Varying a minibinder against a biotin-dependent carboxyltransferase family protein

The target was a biotin-dependent carboxyltransferase family protein from Actinomycetes, or possibly one domain of it. The site consisted mostly of loops, several of them rich in glycine, together with a few residues from strands.

Target sequence: MTRTLTLHATGPLTTVQDLGRPGYAGIGVGRSGAADRGALRQGNRALGNPEGAAGLEITLGGLDVEVGDEALWLCVTGAVCDLTVDGRGMGSHAPVRVEAGARVRVGSPSVGLRSYLCVRGGVDADLVLGSRSRDLLAGLGPEIDAGTVLPVGEPAGAMPGIDHLPWPRVSADEPVVLRAVRGPRADWVADPDLLTATTWTATDRSNRVGARLDGARFEHARDRQLPSEGAWRGAVQVPPSGQPVLFLADHPVTGGYPVVAVVVVDDVDLAAQVRPGQSLRFRWVEAP

The starting design was a helical minibinder of 84 residues: SEDYLTKMIKHYGSKEDVEAVERIVEKILEKHKGEPVNDKTLLAMLHEGKEFIEKAFPGLTEKDRLSLDGYASMLLILRFKAMQ

Every structure here was predicted, and every change in binding was computed from those structures, with nothing measured. Each trial placed one or two mutations in the best binder so far, called the current lead, and was compared with it.

Trial 1 combined L5Y with D39I and was predicted to impair binding. The binder's Asp39, in helix 3, had rested against the target's Val128 and Leu129 and hydrogen-bonded to the Leu129 backbone, while Leu5, in binder helix 1, had no steady partner. The variant could not be placed reliably, so its contacts were unknown. An isoleucine side chain cannot form a hydrogen bond, which may have mattered, but either mutation could have been responsible.

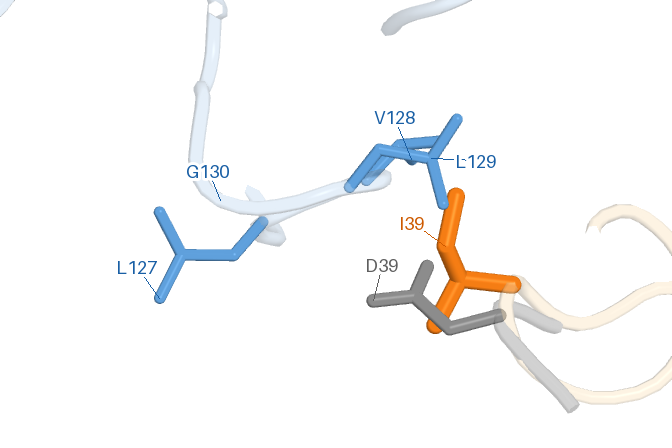
D39I is laid onto the earlier design's pose near target Val128 and Leu129, with the old side chain gray, the new one orange and target residues blue. Here and below, any dashes link polar atoms that lie close in one sampled model; the text follows the consensus of the predictions, so the two can differ.

In trial 2, L78Q alone was predicted to improve binding greatly. Leu78, in binder helix 4, had packed against the target's Ala138, whereas glutamine only brushed that loop. Further along the helix, Asp64 and Ser67 gained hydrogen bonds to target Ser228 and Thr254, respectively, and binder Leu66 reached target Val253. A flexible polar side chain may have suited the loop better and let the helix settle. This variant became the current lead.

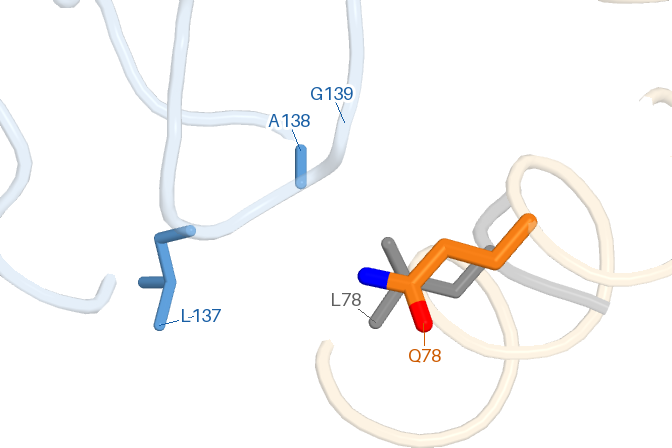
L78Q is shown beside target Leu137, Ala138 and Gly139.

Trial 3, L5W with L66S, was predicted to impair binding severely. The binder's Leu66 had nestled among target Gly26, Val253 and Thr254. Of these, serine kept only Thr254, though it added a hydrogen bond to target Ser228. Binder Asp64 lost its own bond to that serine, and binder Lys50 lost its packing against target Gly26 and Ile27. The new tryptophan retained target Leu137 and added Pro252. Losing the nonpolar bulk of Leu66 was a plausible cause, although the tryptophan could not be excluded.

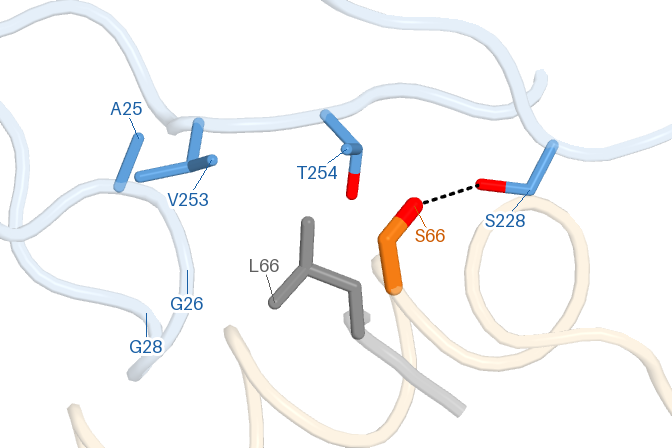
L66S is shown among target Gly26, Ser228, Val253 and Thr254.

S67E and I77N, both in helix 4, were predicted to impair binding sharply in trial 4. Binder Ser67 had hydrogen-bonded to target Ser228 and Thr254, and binder Ile77 had lain against target Ala138 and Leu140. No dependable pose emerged for the variant. Glutamate may have been too long for the serine's place, or asparagine too polar for the isoleucine's.

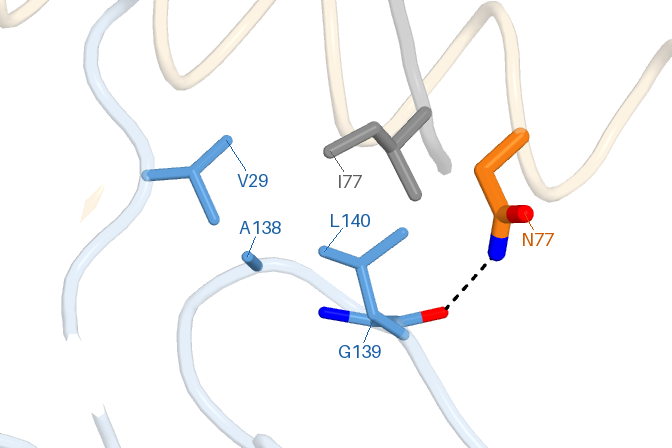
I77N is shown with target Val29, Ala138, Gly139 and Leu140.

Trial 5 paired K63L with D69I, and binding was predicted to improve greatly. At position 63 of helix 4, leucine met the target's Ser228 and Glu229 just as lysine had. Binder Asp69 had only grazed the target loop from Gly26 to Gly28, but isoleucine packed against its Ile27. Binder Gln78 also gained a hydrogen bond to the target's Leu137 backbone, while binder Leu5 and Lys50 gave up contacts with target Leu137 and Gly26. Replacing a charge with a hydrocarbon beside Ile27 made chemical sense, though neither mutation was tested alone. Both joined L78Q in the current lead.

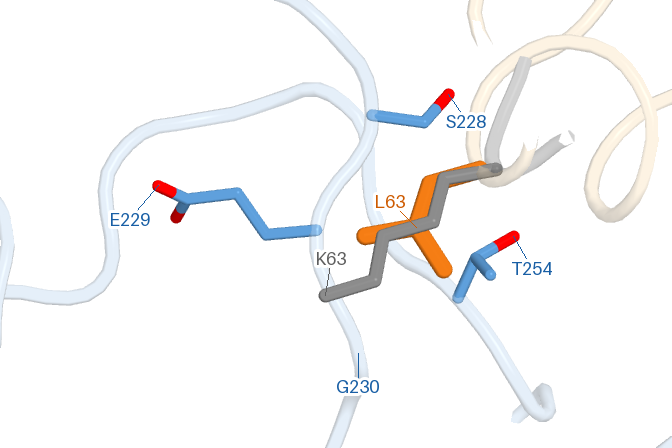
K63L is shown beside target Ser228, Glu229 and Gly230.

Trial 6 tested L66H by itself, and it was predicted to impair binding. Histidine stayed against target Thr254 and hydrogen-bonded to the backbone of target Ala25, but lacked leucine's packing with Gly26 and Val253. The binder's Tyr12 also lost contacts with target Leu226 and Gly256. As with serine, a new hydrogen bond apparently did not repay the loss of a nonpolar fit.

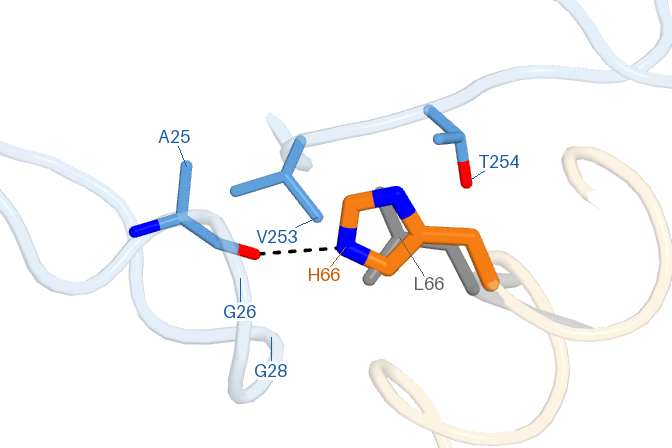
L66H is shown among target Ala25, Gly26, Val253 and Thr254.

L63H and I77W, in trial 7, were predicted to impair binding. Histidine kept leucine's target neighbors, Ser228 and Glu229. Tryptophan held on to target Leu140 but traded Ala138 for Gly139, hydrogen-bonding to its backbone, while the binder's Lys81 lost its bond to that same glycine. The large ring may have disturbed the fit along this loop, although its effect was not separated from that of the histidine.

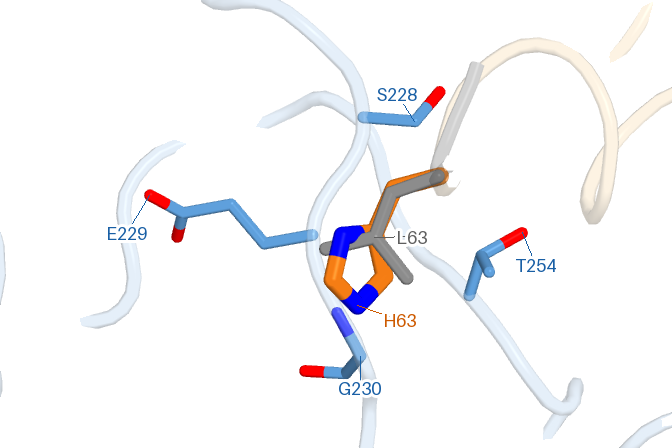
L63H is shown near target Ser228, Glu229 and Thr254.

Trial 8 introduced H11Y and K40E, leaving predicted binding about the same. In helix 1, tyrosine kept histidine's contact with target Tyr257 and added Gln225, but the binder's Met8 and Tyr12 lost some packing, perhaps offsetting the gain. Position 40, in helix 3, had no lasting contact with the target with either charge. The current lead stayed as it was.

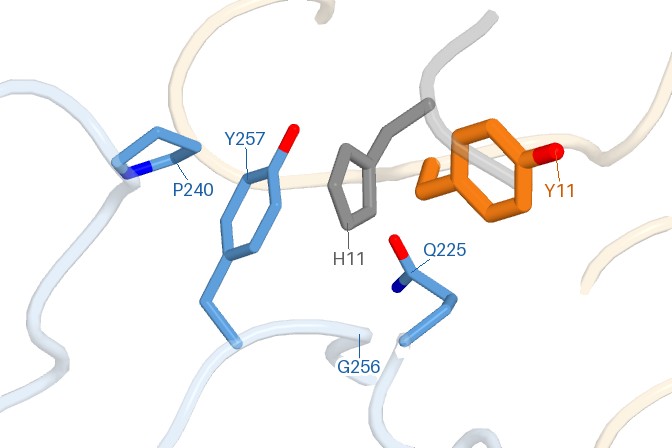
H11Y is shown with target Gln225, Pro240 and Tyr257.

With Y12G and L66M in trial 9, predicted binding was essentially unchanged. Binder Tyr12, in helix 1, had packed against target Gln225, Leu226 and Gly256 and hydrogen-bonded to the backbones of the last two. Glycine gave all of this up and merely skimmed target Ser228. Methionine kept target Gly26 and Thr254, though not Val253, and the binder's Tyr4 shifted onto target Pro239 and Tyr257. Tyr12 may have been worth less than its contacts suggested, and methionine seemed a workable nonpolar substitute. Neither mutation was kept.

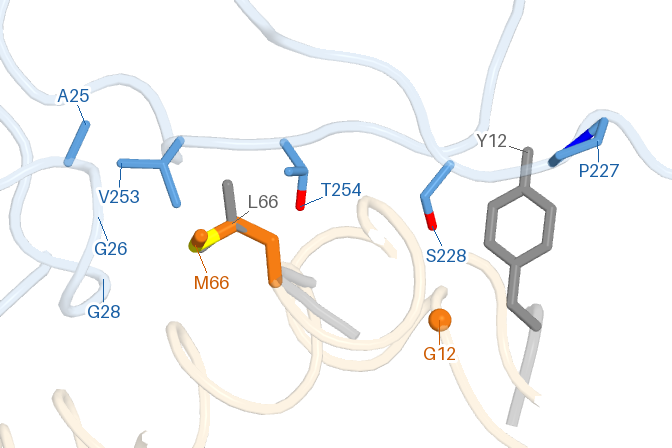
L66M and Y12G are shown with target Gly26, Ser228, Val253 and Thr254.

Trial 10 brought together M8Q and S73Y, which were predicted to impair binding severely. Met8, in binder helix 1, had covered target Thr254 and Gly255, and glutamine found no stable partner. In helix 4, Tyr73 retained serine's hydrogen bond to the target's Ile27 backbone and pressed against Gly28 and Val29. Binder Tyr12 also lost much of its hold. Lost packing at position 8, crowding at position 73, or both could have been the cause.

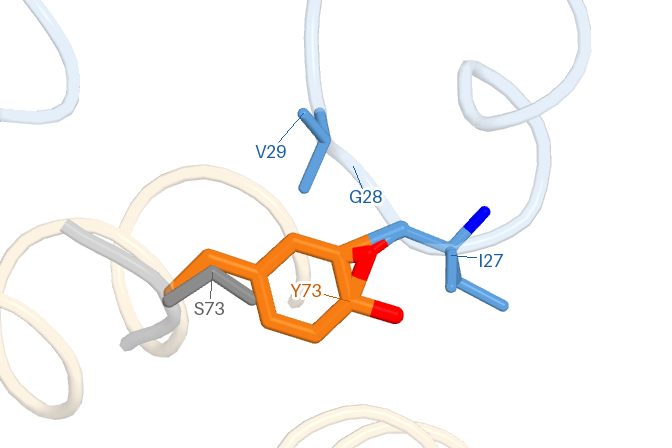
S73Y is shown beside target Ile27, Gly28 and Val29.

L63Y, alone in trial 11, made no appreciable difference to predicted binding. Tyrosine lay along target Ser228 and Glu229 as leucine had, and extended to Gly230. The extra surface seemed to be tolerated without being useful, and the current lead kept leucine.

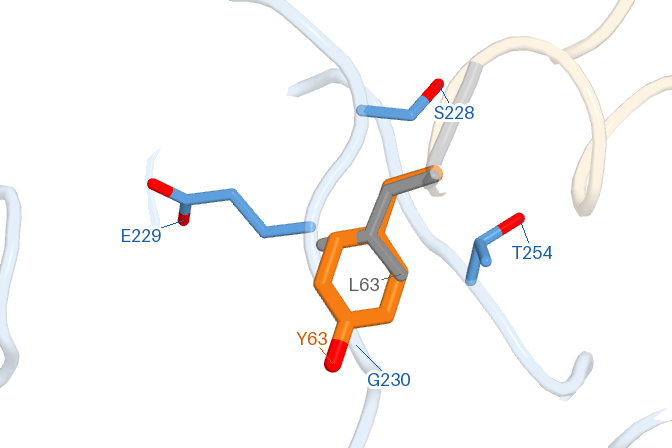
L63Y is shown along target Ser228, Glu229 and Gly230.

In trial 12, Y4F with D39P was predicted to impair binding. In helix 1, phenylalanine preserved tyrosine's packing against target Val209 and Val245. Proline lost aspartate's hydrogen bond to the target's Leu129 backbone and hardly reached that loop. The contacts pointed toward position 39, where proline could also have altered the helix, but removing the tyrosine hydroxyl may have contributed.

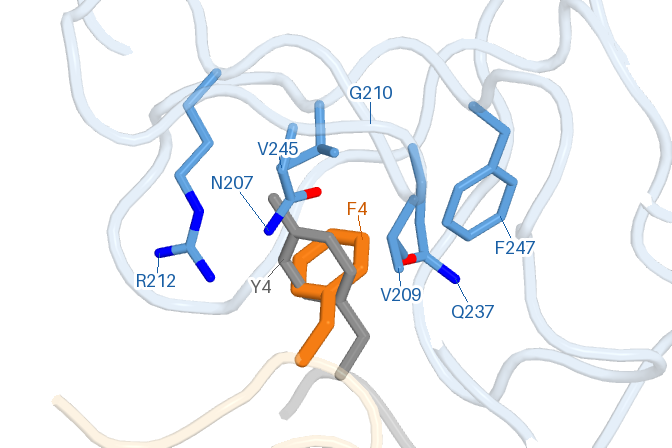
Y4F is shown among target Val209, Arg212, Gln237, Val245 and Phe247.

Trial 13, Y12T with Q78Y, left predicted binding roughly level. Threonine reduced tyrosine's contacts to a faint touch on target Gln225, while the binder's His11 took up contact with target Gly256. Binder Tyr78 hydrogen-bonded to the target backbone at Leu136 instead of Leu137, and lay against Ala138 and Gly139. Both glutamine and tyrosine could offer this loop a polar group, which may explain why either served. The pair was not carried forward.

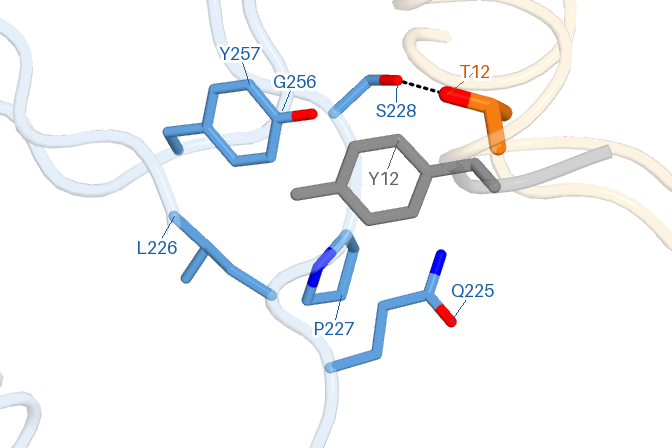
Y12T is shown near target Gln225, Leu226 and Gly256.

D39V and S67L were predicted to impair binding heavily in trial 14. Valine lost aspartate's hydrogen bond to target Leu129 and made only glancing contact there. Leucine leaned on target Thr254 but could not replace serine's hydrogen bonds to it and to Ser228. Each mutation removed a polar attachment, a likely reason for the decline, and added packing by the binder's Tyr4 did not make up for it.

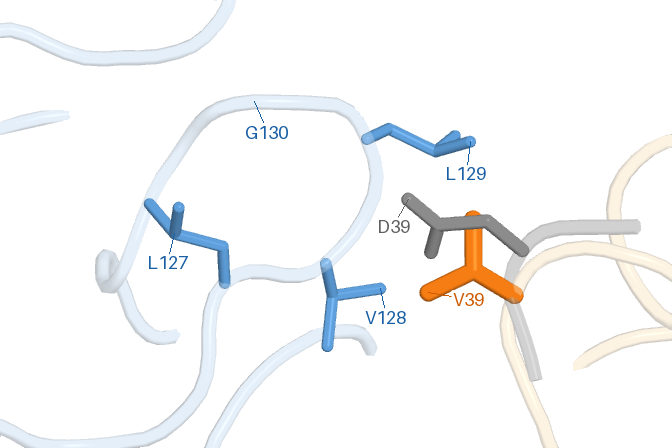
D39V is shown beside target Leu127, Val128 and Leu129.

Trial 15 combined L5I and L63E, and predicted binding held about steady. Isoleucine, like leucine before it, scarcely met the target. Glutamate kept the contacts with target Ser228 and Glu229, despite sharing the latter's charge. Small gains and losses appeared elsewhere, mostly along helix 1. Position 63 apparently did not need to be hydrophobic, and the current lead was retained.

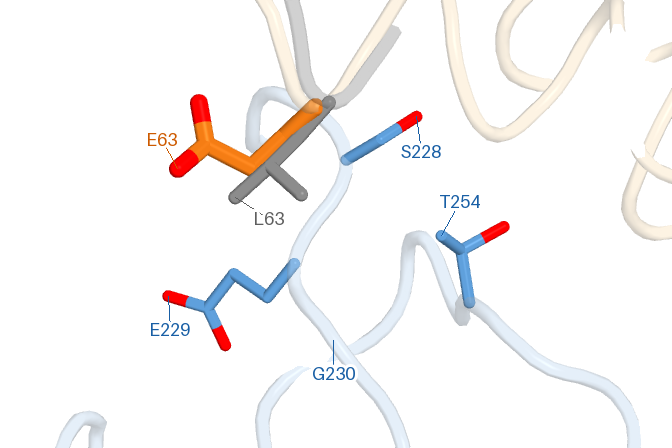
L63E is shown next to target Ser228 and Glu229.

In trial 16, Y12V with G13F was predicted to improve binding. Valine kept tyrosine's packing against target Gln225 and Gly256 without its backbone hydrogen bonds. In the adjoining binder loop, Gly13 had made no steady contact, and phenylalanine only brushed target Ser228. The gains lay elsewhere in helix 1, where Tyr4, Leu5 and His11 met target Tyr257, Pro252 and Pro240, respectively. The helix may have seated better, but the contacts did not reveal which mutation was responsible. Both entered the current lead.

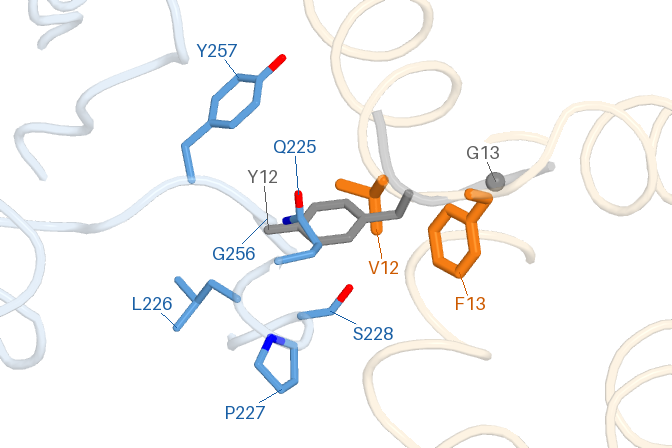
Y12V and G13F are shown with target Gln225, Ser228, Gly256 and Tyr257.

Trial 17 paired L63F with S73A and left predicted binding much as it was. Phenylalanine added target Gly230 to leucine's contacts. Alanine gave up serine's hydrogen bond to target Ile27 and sat against Gly28 instead, suggesting that a small side chain could manage there without the bond. Neither mutation was adopted.

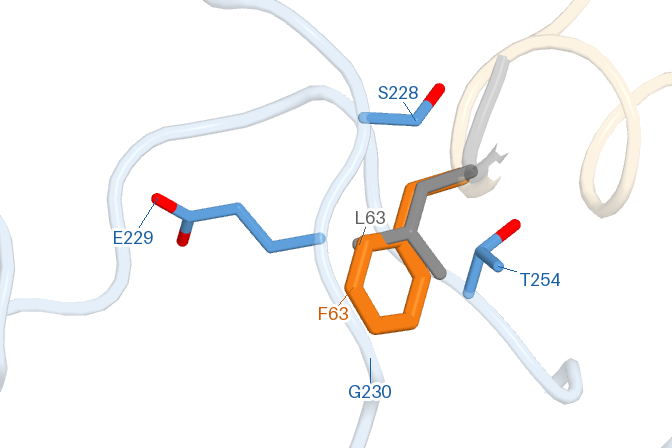
L63F is shown against target Ser228, Glu229 and Gly230.

The best design overall came from trial 16. It carried Y12V, G13F, K63L, D69I and L78Q, which together were predicted to improve binding greatly over the start, and its interface was modelled with confidence.

Final sequence: SEDYLTKMIKHVFSKEDVEAVERIVEKILEKHKGEPVNDKTLLAMLHEGKEFIEKAFPGLTELDRLSLIGYASMLLIQRFKAMQ

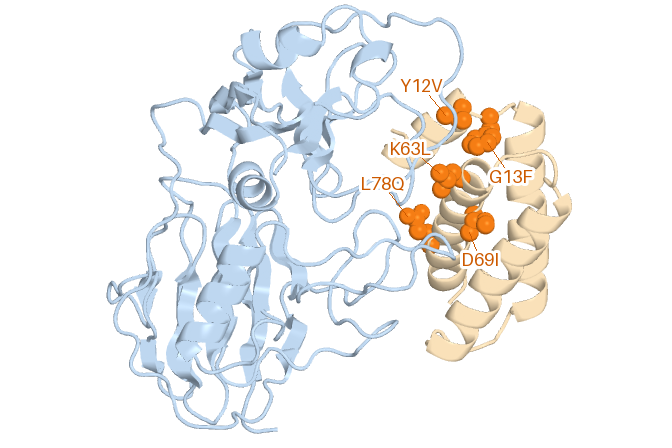
The final complex is shown with the target pale blue, the binder pale orange and the side chains that differ from the start as orange spheres.

The predictions favored a binder that combined nonpolar packing with well-placed hydrogen bonds to the target's loops. On helix 4, that meant leucine or methionine at 66 against target Gly26 and Thr254, and a hydrogen-bonding side chain at 78 near the target's Leu137 backbone. Single mutations supported the importance of both positions. Paired mutations suggested serine at 67 for target Ser228 and Thr254, isoleucine at 69 for target Ile27, a small residue at 73, and isoleucine at 77 for target Ala138 and Leu140. Position 63 accepted leucine, tyrosine, phenylalanine or glutamate.

On helix 3, the predictions favored aspartate at 39 beside the target's Leu129 backbone, since every variant lacking it fared worse, though each carried a second mutation. On helix 1, Tyr4 and Met8 supplied packing around target Tyr257, and position 12 did not require a large ring. The choices to avoid were serine or histidine at 66 and leucine at 78, along with, less certainly, nonpolar residues at 39, larger ones at 67 or 73, glutamine at 8, and asparagine or tryptophan at 77.